# A nanobody against a barstar-domain protein

The target was a barstar (barnase inhibitor) domain-containing protein from Pseudomonadales: MDTIVIDCQNVRDESDFWQLYVDIVRPEGAEFFGRNVSAFWDAISGGGPGWPGDVKLLFVHAETLSSINSGHLLRRLQEIQLHSQRLRVELGKDT

The starting binder was a nanobody (VHH): QVQLAESGGGLVQPGGSLRLSCSASGGSGGFYRMGWYRQAPGKQRELVASIIMLFDGATNYADSVKGRFTISRDNVEKRVYLEMNNLKPEDTAVYYCNALRDRKDYWGQGTQVTVSS

The predicted pose of the binder on its target:
Amino acid sequence: MDTIVIDCQNVRDESDFWQLYVDIVRPEGAEFFGRNVSAFWDAISGGGPGWPGDVKLLFVHAETLSSINSGHLLRRLQEIQLHSQRLRVELGKDT
Amino acid sequence: QVQLAESGGGLVQPGGSLRLSCSASGGSGGFYRMGWYRQAPGKQRELVASIIMLFDGATNYADSVKGRFTISRDNVEKRVYLEMNNLKPEDTAVYYCNALRDRKDYWGQGTQVTVSS
């Protein structure tokens, strides 16, 4: 199972985050992807619009997300990480 | 490999109650959605209730069971439960646990529920 690395270093808001996902991953059904955390969970676990294929997703430098929605986006991704074998979130302390 | 195991079926009188349990074993990681379907003889398998396994835990019920059945989950033990109250003869069916992950449905072997005087 291949891993797609998604570098969050330049993400400034949630819209940037979802656009980055679509641009890097080129998921199936991207035009119908809801671009929110619930839609993302549906996509990567249920196989709905936004499905990334049989890949693992590695978000790096995800500490940048801590300022988005008062950290809500990062916390939701970390919740998904606990329930999914497909997603890992790494906080880049040295870069 | 994912395995789903149902328990709690049986024979009950009209107006009675049963609690079905389903546990998942094998494989790793959680599921997007778990739930219960049922199939009576000569009928198509139909959704009874489902629950999203993360976040708000959104539930969905067939109209025929609303107000009588309650689905719940235990994420720590990867279980779902179906509380069935005020059972009616038309609830007689084989009840199947279902789980969805990565575009794949997993099914249990089913447990018989029979509501009869």
């Amino acid at each position: 199972m291949d891993t797609i690395v998604i570098d969050c270093q330049n993400v400034r808001d949630e819209s940037d985050f979802w656009q980055l996902y679509v641009d890097i991953v080129r998921p199936e059904g991207a035009e119908f992807f809801g671009r929110n955390v619930s839609a993302f969970w549906d996509a990567i676990s249920g196989g709905g619009p936004g499905w990334p294929g049989d890949v693992k997703l590695l978000f790096v430098h995800a500490e940048t997300l801590s300022s988005i929605n008062s950290g809500h986006l990062l916390r939701r991704l970390q919740e998904i990480q606990l329930h999914s074998q497909r997603l890992r979130v790494e906080l880049g302390k040295d870069t | 490999q994912v395995q789903l195991a149902e328990s709690g079926g049986g024979l009950v009188q009209p107006g009675g109650s049963l609690r079905l349990s389903c546990s998942a074993s094998g494989g790793s990681g959680g599921f997007y959605r778990m739930g219960w379907y049922r199939q009576a003889p000569g009928k198509q398998r139909e959704l009874v209730a489902s629950i999203i396994m993360l976040f708000d835990g959104a539930t969905n019920y067939a109209d025929s069971v609303k107000g009588r059945f309650t689905i719940s989950r235990d994420n720590v033990e990867k279980r779902v439960y179906l509380e069935m109250n005020n059972l009616k003869p038309e609830d007689t069916a084989v009840y199947y646990c279902n789980a969805l992950r990565d575009r794949k449905d997993y099914w249990g072997q089913g447990t018989q529920v029979t509501v009869s005087s």

Residues are numbered sequentially along each chain, without an antibody numbering scheme. All structures and binding effects were computed, and none was measured.

The site spanned two helical stretches of the target, one bearing Val37, Trp41, Ser45 and Gly46, the other Arg76, Glu79, Ile80 and His83. Around them lay loop residues, including Glu28, Gly47, Trp51 and Ser84 to Arg86. The nanobody approached with all three binding loops: CDR1 near His83 and Gln85, with its Tyr32 reaching Trp41 and Ser45, CDR2 against both helices, and CDR3 beside Ser45 and Gly46. Each mutant was made from the best design so far and compared with it.

## CDR3 beside Gly46

The Leu100→Arg mutant was predicted to bind the target more avidly than the starting design. The binder's leucine had rested against the target's Gly46, whereas arginine formed a hydrogen bond to that residue's backbone. Glycine leaves its backbone relatively accessible, so a long hydrogen-bond donor may have suited this spot. Arg100 was carried forward.

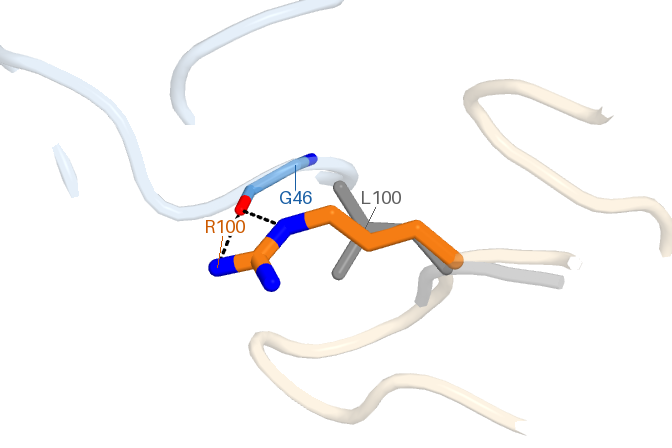
Leu100→Arg beside Gly46, with the old side chain in gray, the new one in orange and the target in blue. These views use one predicted model apiece and draw its polar contacts as dashes; only those that persist from model to model count as bonds in the text.

## CDR2 and the target's helices

With Phe55→Leu, binding dropped sharply, per the model. The CDR2 phenylalanine had bridged both target helices, touching Val37, Trp41, Arg76, Glu79 and Ile80. The mutant could not be placed reliably, so its contacts were unknown. Leucine is also hydrophobic, but probably lacked the broad, flat face needed to cover this patch.

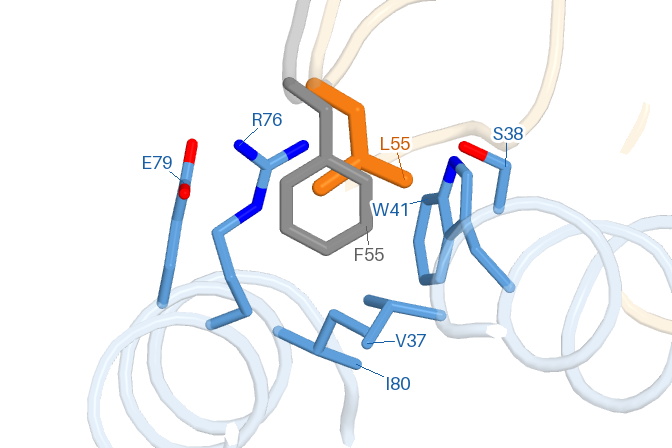
Phe55→Leu among the target's Val37, Trp41, Arg76, Glu79 and Ile80.

The predicted effect of Leu54→Pro on target engagement was a large reduction. The binder's Leu54 had nestled against the target's Trp41, Ile80 and His83, and with proline the binding geometry became uncertain. Proline has less reach and restricts the backbone, so it may have both lost that packing and displaced the neighboring Phe55.

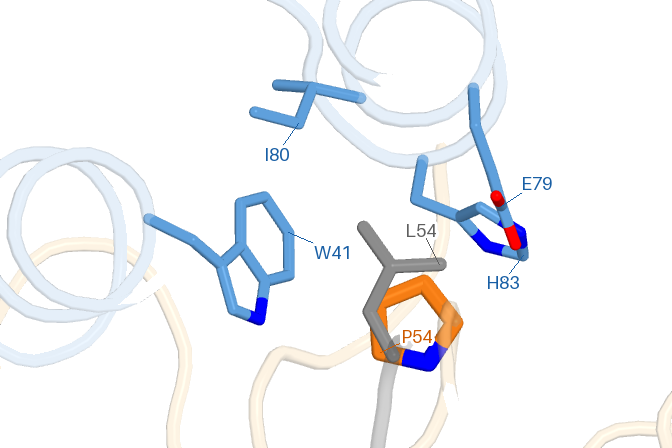
Leu54→Pro near the target's Trp41, Glu79, Ile80 and His83.

The Gly30→Pro + Leu54→Tyr mutant was expected to bind far less avidly than the best design so far. In CDR1, Gly30 had made a backbone-to-backbone hydrogen bond with the target's His83, which Leu54 also touched. No dependable arrangement emerged. Proline has no backbone NH and tyrosine might have crowded the leucine's space, but their effects could not be separated.

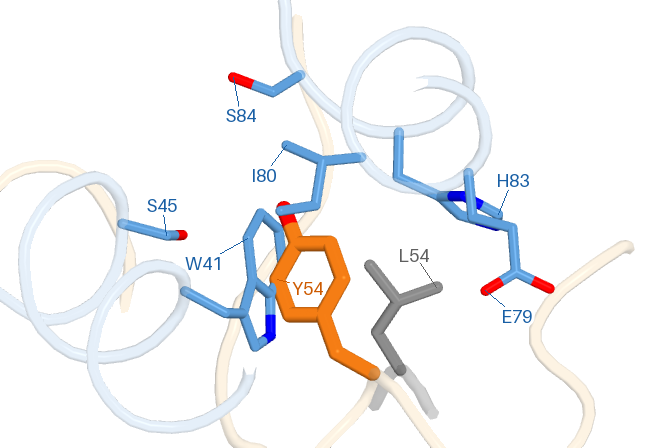
Leu54→Tyr, overlaid on the earlier design's pose, with the target's Trp41, Ile80 and His83.

When Phe55→Tyr was tried, modelled binding fell steeply. The substitution added only a hydroxyl to the binder ring lying against the target's Val37, Trp41 and Ile80, yet the complex was no longer predicted with confidence. The hydroxyl may have lacked room or a polar partner. Together with the leucine result, this suggested a close fit to phenylalanine.

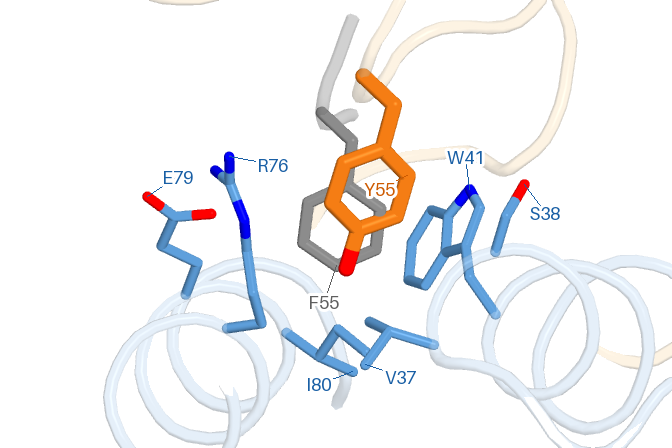
Phe55→Tyr with the target's Val37, Ser38, Trp41, Arg76, Glu79 and Ile80.

## CDR1 at His83 and CDR3 along Ser45 to Gly47

For Gly30→Asn, computed target engagement was greatly reduced. Asparagine can in principle make the same backbone hydrogen bond to the target's His83, but the mutant had no trustworthy placement. Glycine allows close approach and unusual backbone angles, and CDR1 may have relied on either.

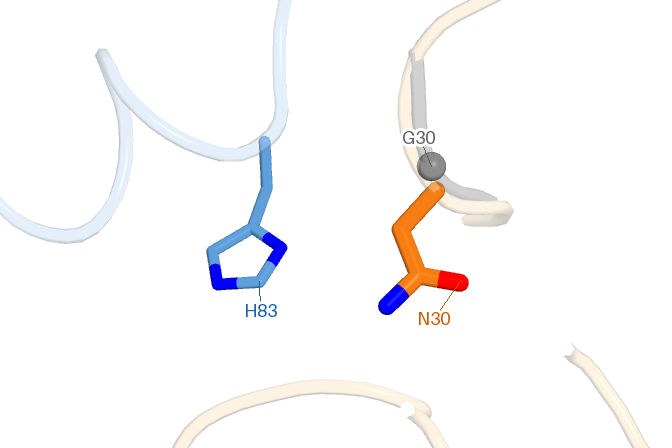
Gly30→Asn next to the target's His83.

The Arg101→Asn mutant was predicted to bind much more weakly. This CDR3 arginine had only grazed the target's Ser45, yet without it the model could not settle on a binding mode. So slight a contact did not explain the loss.

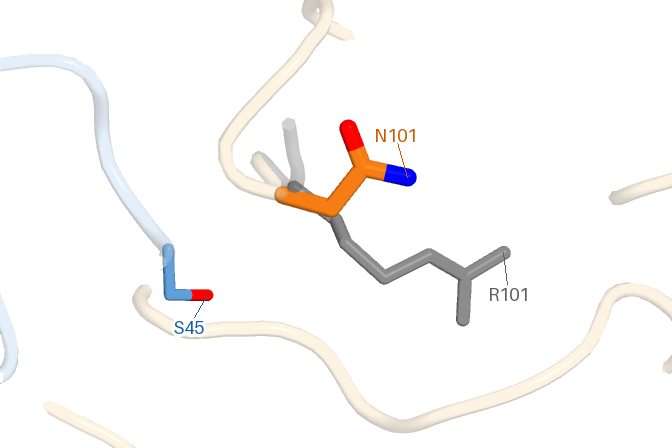
Arg101→Asn, superimposed on the earlier design's pose, near the target's Ser45.

With Arg100→Gly, binding fell a long way in the model, and the nanobody's position became doubtful. Removing the binder's side chain left nothing to make its hydrogen bond to the target's Gly46, or to touch that residue as leucine had. Glycine may also have made CDR3 too flexible.

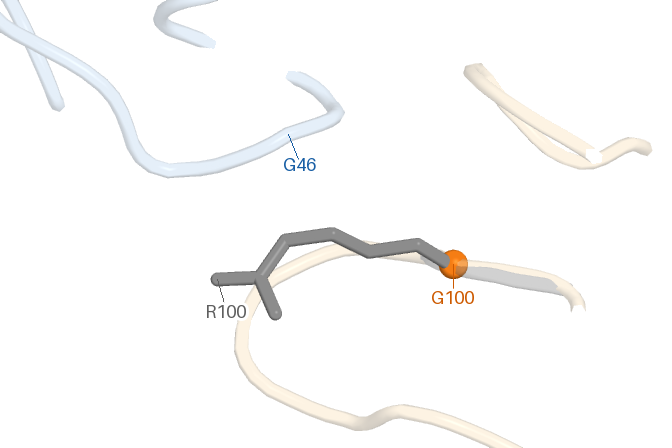
Arg100→Gly, overlaid on the earlier design's pose, beside the target's Gly46.

The expected effect of Gly30→Gln was reduced engagement relative to the best design so far. The binder kept its backbone hydrogen bond with the target's His83, and the glutamine also leaned against that residue. The contacts therefore did not account for the decline, although a side chain here may have strained the loop.

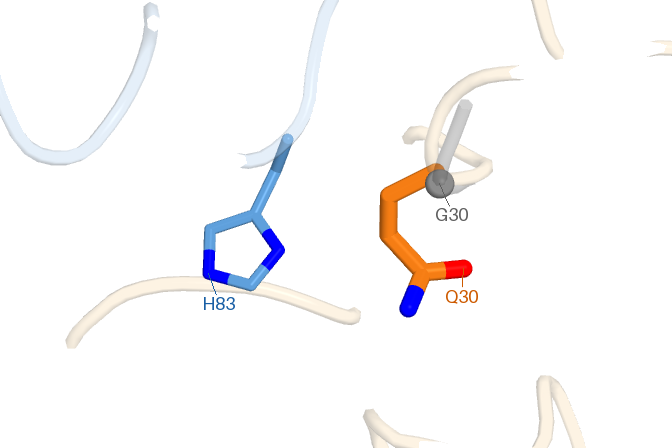
Gly30→Gln next to the target's His83.

The Arg103→Leu mutant was predicted to bind far less avidly. The CDR3 arginine had formed a salt bridge with the target's Glu28, hydrogen-bonded to the Gly47 backbone, and lain against Gly47 and Trp51. No reliable complex was obtained with leucine. Shorter and uncharged, it could make neither polar interaction, which was the likely cost.

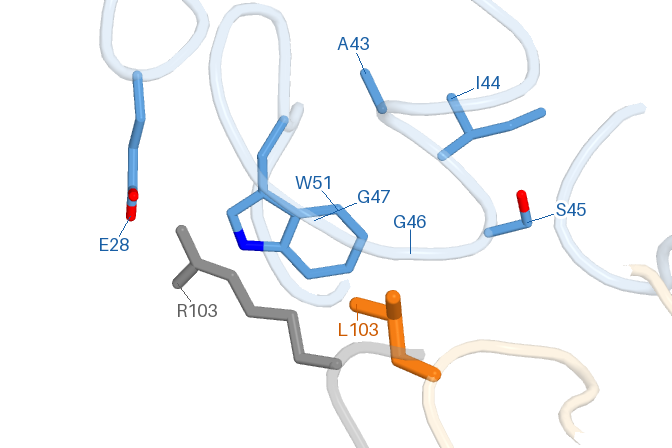
Arg103→Leu with the target's Glu28, Gly46, Gly47 and Trp51.

When Gly29→Tyr + Arg100→Met was tried, binding rose, per the model. In CDR1, Gly29 had scarcely reached the target's His83, whereas tyrosine spread across His83, Ser84 and Gln85. In CDR3, methionine exchanged arginine's hydrogen bond for nonpolar contact with the target's Gly46. The new aromatic surface plausibly helped, but neither substitution was tested alone. Both were carried forward, showing that the hydrogen bond from position 100 was dispensable in this combination.

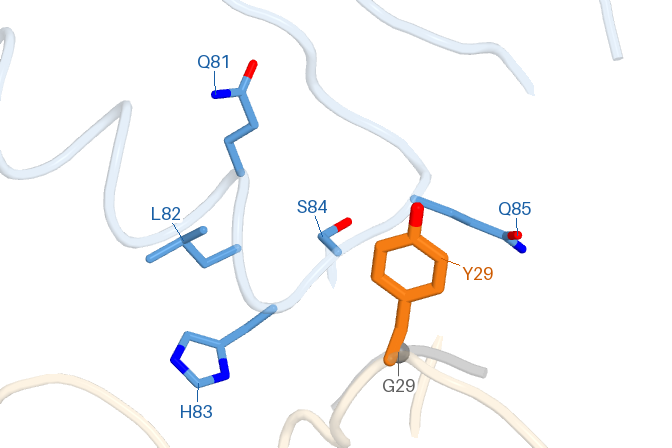
Gly29→Tyr beside the target's His83, Ser84 and Gln85.

## The loops around Trp41, Ser45 and His83

For Asp102→Gly, predicted engagement was much reduced. The CDR3 aspartate had made a backbone-to-backbone hydrogen bond with the target's Ser45 and a salt bridge with its Arg86. Glycine kept the first and lost the second, suggesting that the backbone bond needed support from a side chain that engaged the target.

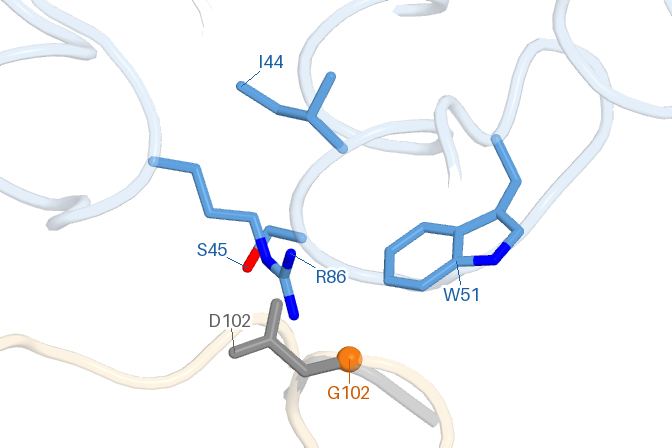
Asp102→Gly with the target's Ser45, Trp51 and Arg86.

The Asp102→Tyr mutant was expected to bind more avidly than the best design so far. It too gave up the salt bridge and retained the backbone bond. However, the binder's tyrosine settled against the target's Ser45, Trp51 and Arg86 and hydrogen-bonded to Ser84. An aromatic ring pairs well with both tryptophan and arginine, and this wider contact apparently outweighed the lost charge pair. Tyr102 was carried forward.

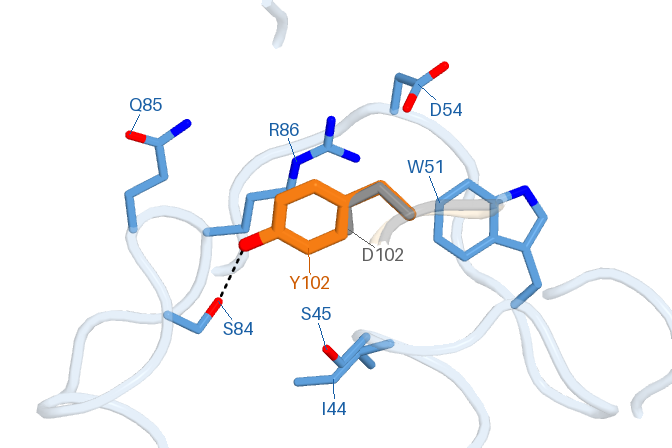
Asp102→Tyr among the target's Ser45, Trp51, Ser84 and Arg86.

With Arg101→Ser, modelled binding dropped sharply, and no convincing placement was found. As with asparagine, the binder arginine's glancing contact with the target's Ser45 offered little explanation. Both replacements were shorter and neutral, so its length or charge may have mattered indirectly, perhaps by shaping CDR3.

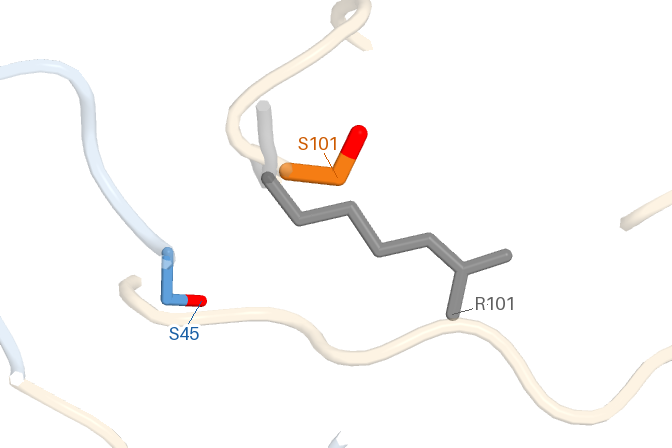
Arg101→Ser, laid over the earlier design's pose, near the target's Ser45.

The computed effect of Gly30→His on engagement was a large reduction. The prediction was too uncertain to show whether the binder's backbone bond to the target's His83 survived. Like the asparagine and glutamine mutants, this one suggested that CDR1 accommodated a side chain poorly here.

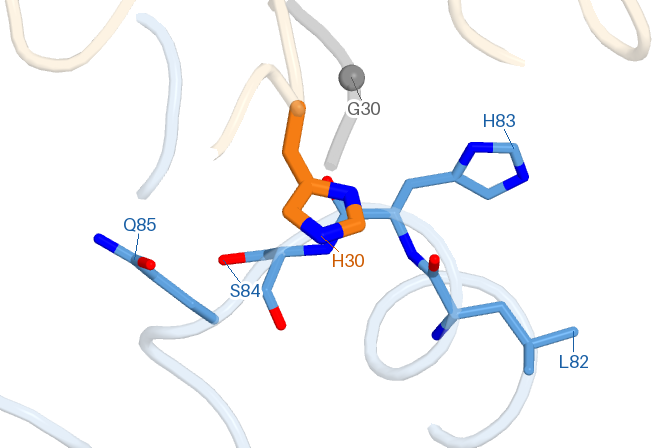
Gly30→His, superimposed on the earlier design's pose, with the target's Leu82, His83, Ser84 and Gln85.

The Ile52→Tyr mutant was predicted to bind far less avidly. The CDR2 isoleucine had only brushed the target's Trp41, and tyrosine found no consistent partner on the target. Meanwhile, the binder's Gly30 lost its backbone hydrogen bond with His83. The bulky ring may have shifted neighboring loops, letting a substitution in CDR2 disturb CDR1.

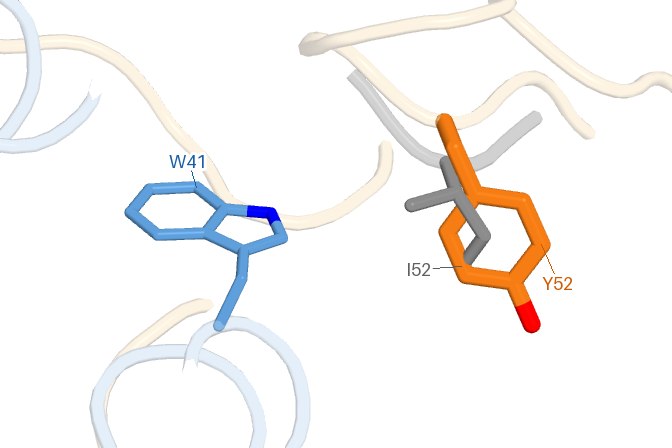
Ile52→Tyr near the target's Trp41.

When Tyr102→Asn was tried, binding fell steeply in the model. Only the backbone bond to the target's Ser45 remained at this position, without the ring's packing against Ser45, Trp51 and Arg86 or its hydrogen bond to Ser84. Asparagine resembles the original aspartate in size but is neutral. Like glycine, it supplied neither a salt bridge nor an aromatic surface, which probably explained both declines.

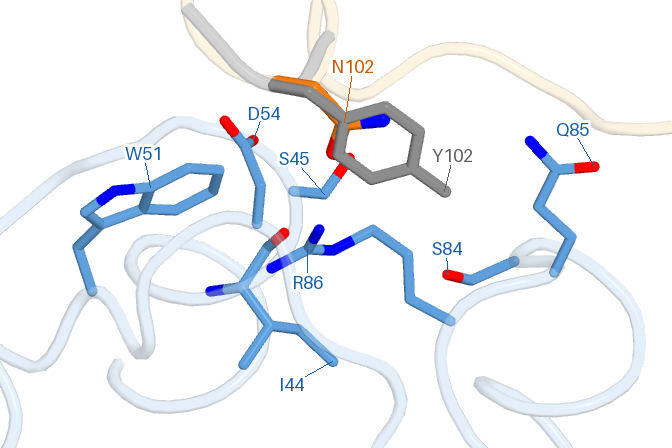
Tyr102→Asn among the target's Ser45, Trp51, Ser84 and Arg86.

## The whole interface

The best design overall carried Gly29→Tyr + Leu100→Met + Asp102→Tyr: QVQLAESGGGLVQPGGSLRLSCSASGGSYGFYRMGWYRQAPGKQRELVASIIMLFDGATNYADSVKGRFTISRDNVEKRVYLEMNNLKPEDTAVYYCNAMRYRKDYWGQGTQVTVSS

It was predicted to bind far better than the starting nanobody, with a confidently modelled interface. In this complex, the binder's Tyr29 also hydrogen-bonded to the target's Arg88, and its Tyr32 to the target's Asp42.

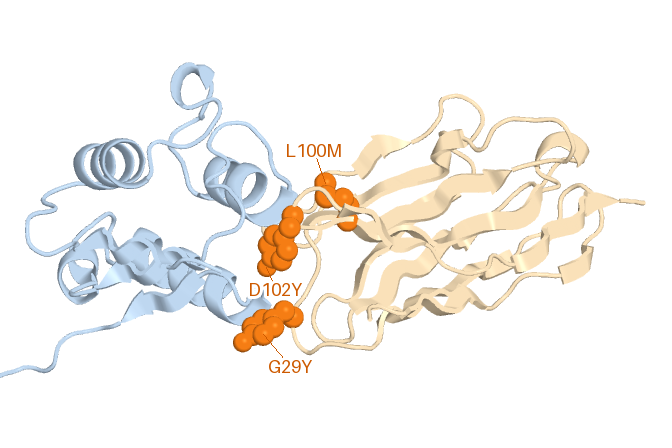
The final complex, with the target in pale blue, the binder in pale orange and the side chains that differ from the start as orange spheres.

## What this target wants from a binder

The predictions favored a closely fitted hydrophobic pair, the binder's Leu54 and Phe55, against the target's Trp41 and Ile80. Both leucine and tyrosine at 55 were disfavored, as was proline at 54. The binder's Tyr32 also covered Trp41 and its helix, but was never varied.

In CDR3, they favored tyrosine at 102, against the target's Trp51 and Arg86, with aspartate a weaker alternative and glycine or asparagine poor ones. Position 103 was best left as arginine, paired with the target's Glu28 and Gly47. Position 100 appeared to need a side chain reaching the target's Gly46: arginine beat leucine, and methionine served alongside Tyr29.

In CDR1, they favored glycine at 30, with its backbone bonded to the target's His83. Tyrosine at 29 covered the adjoining target loop, although its benefit was seen only together with Met100.

Finally, the predictions argued against adding a side chain at 30, enlarging Ile52 to tyrosine, or trading Arg101 for a short neutral residue. The binder's Ile52 and Arg101 made little contact with the target, yet every substitution tried at either was predicted to be costly.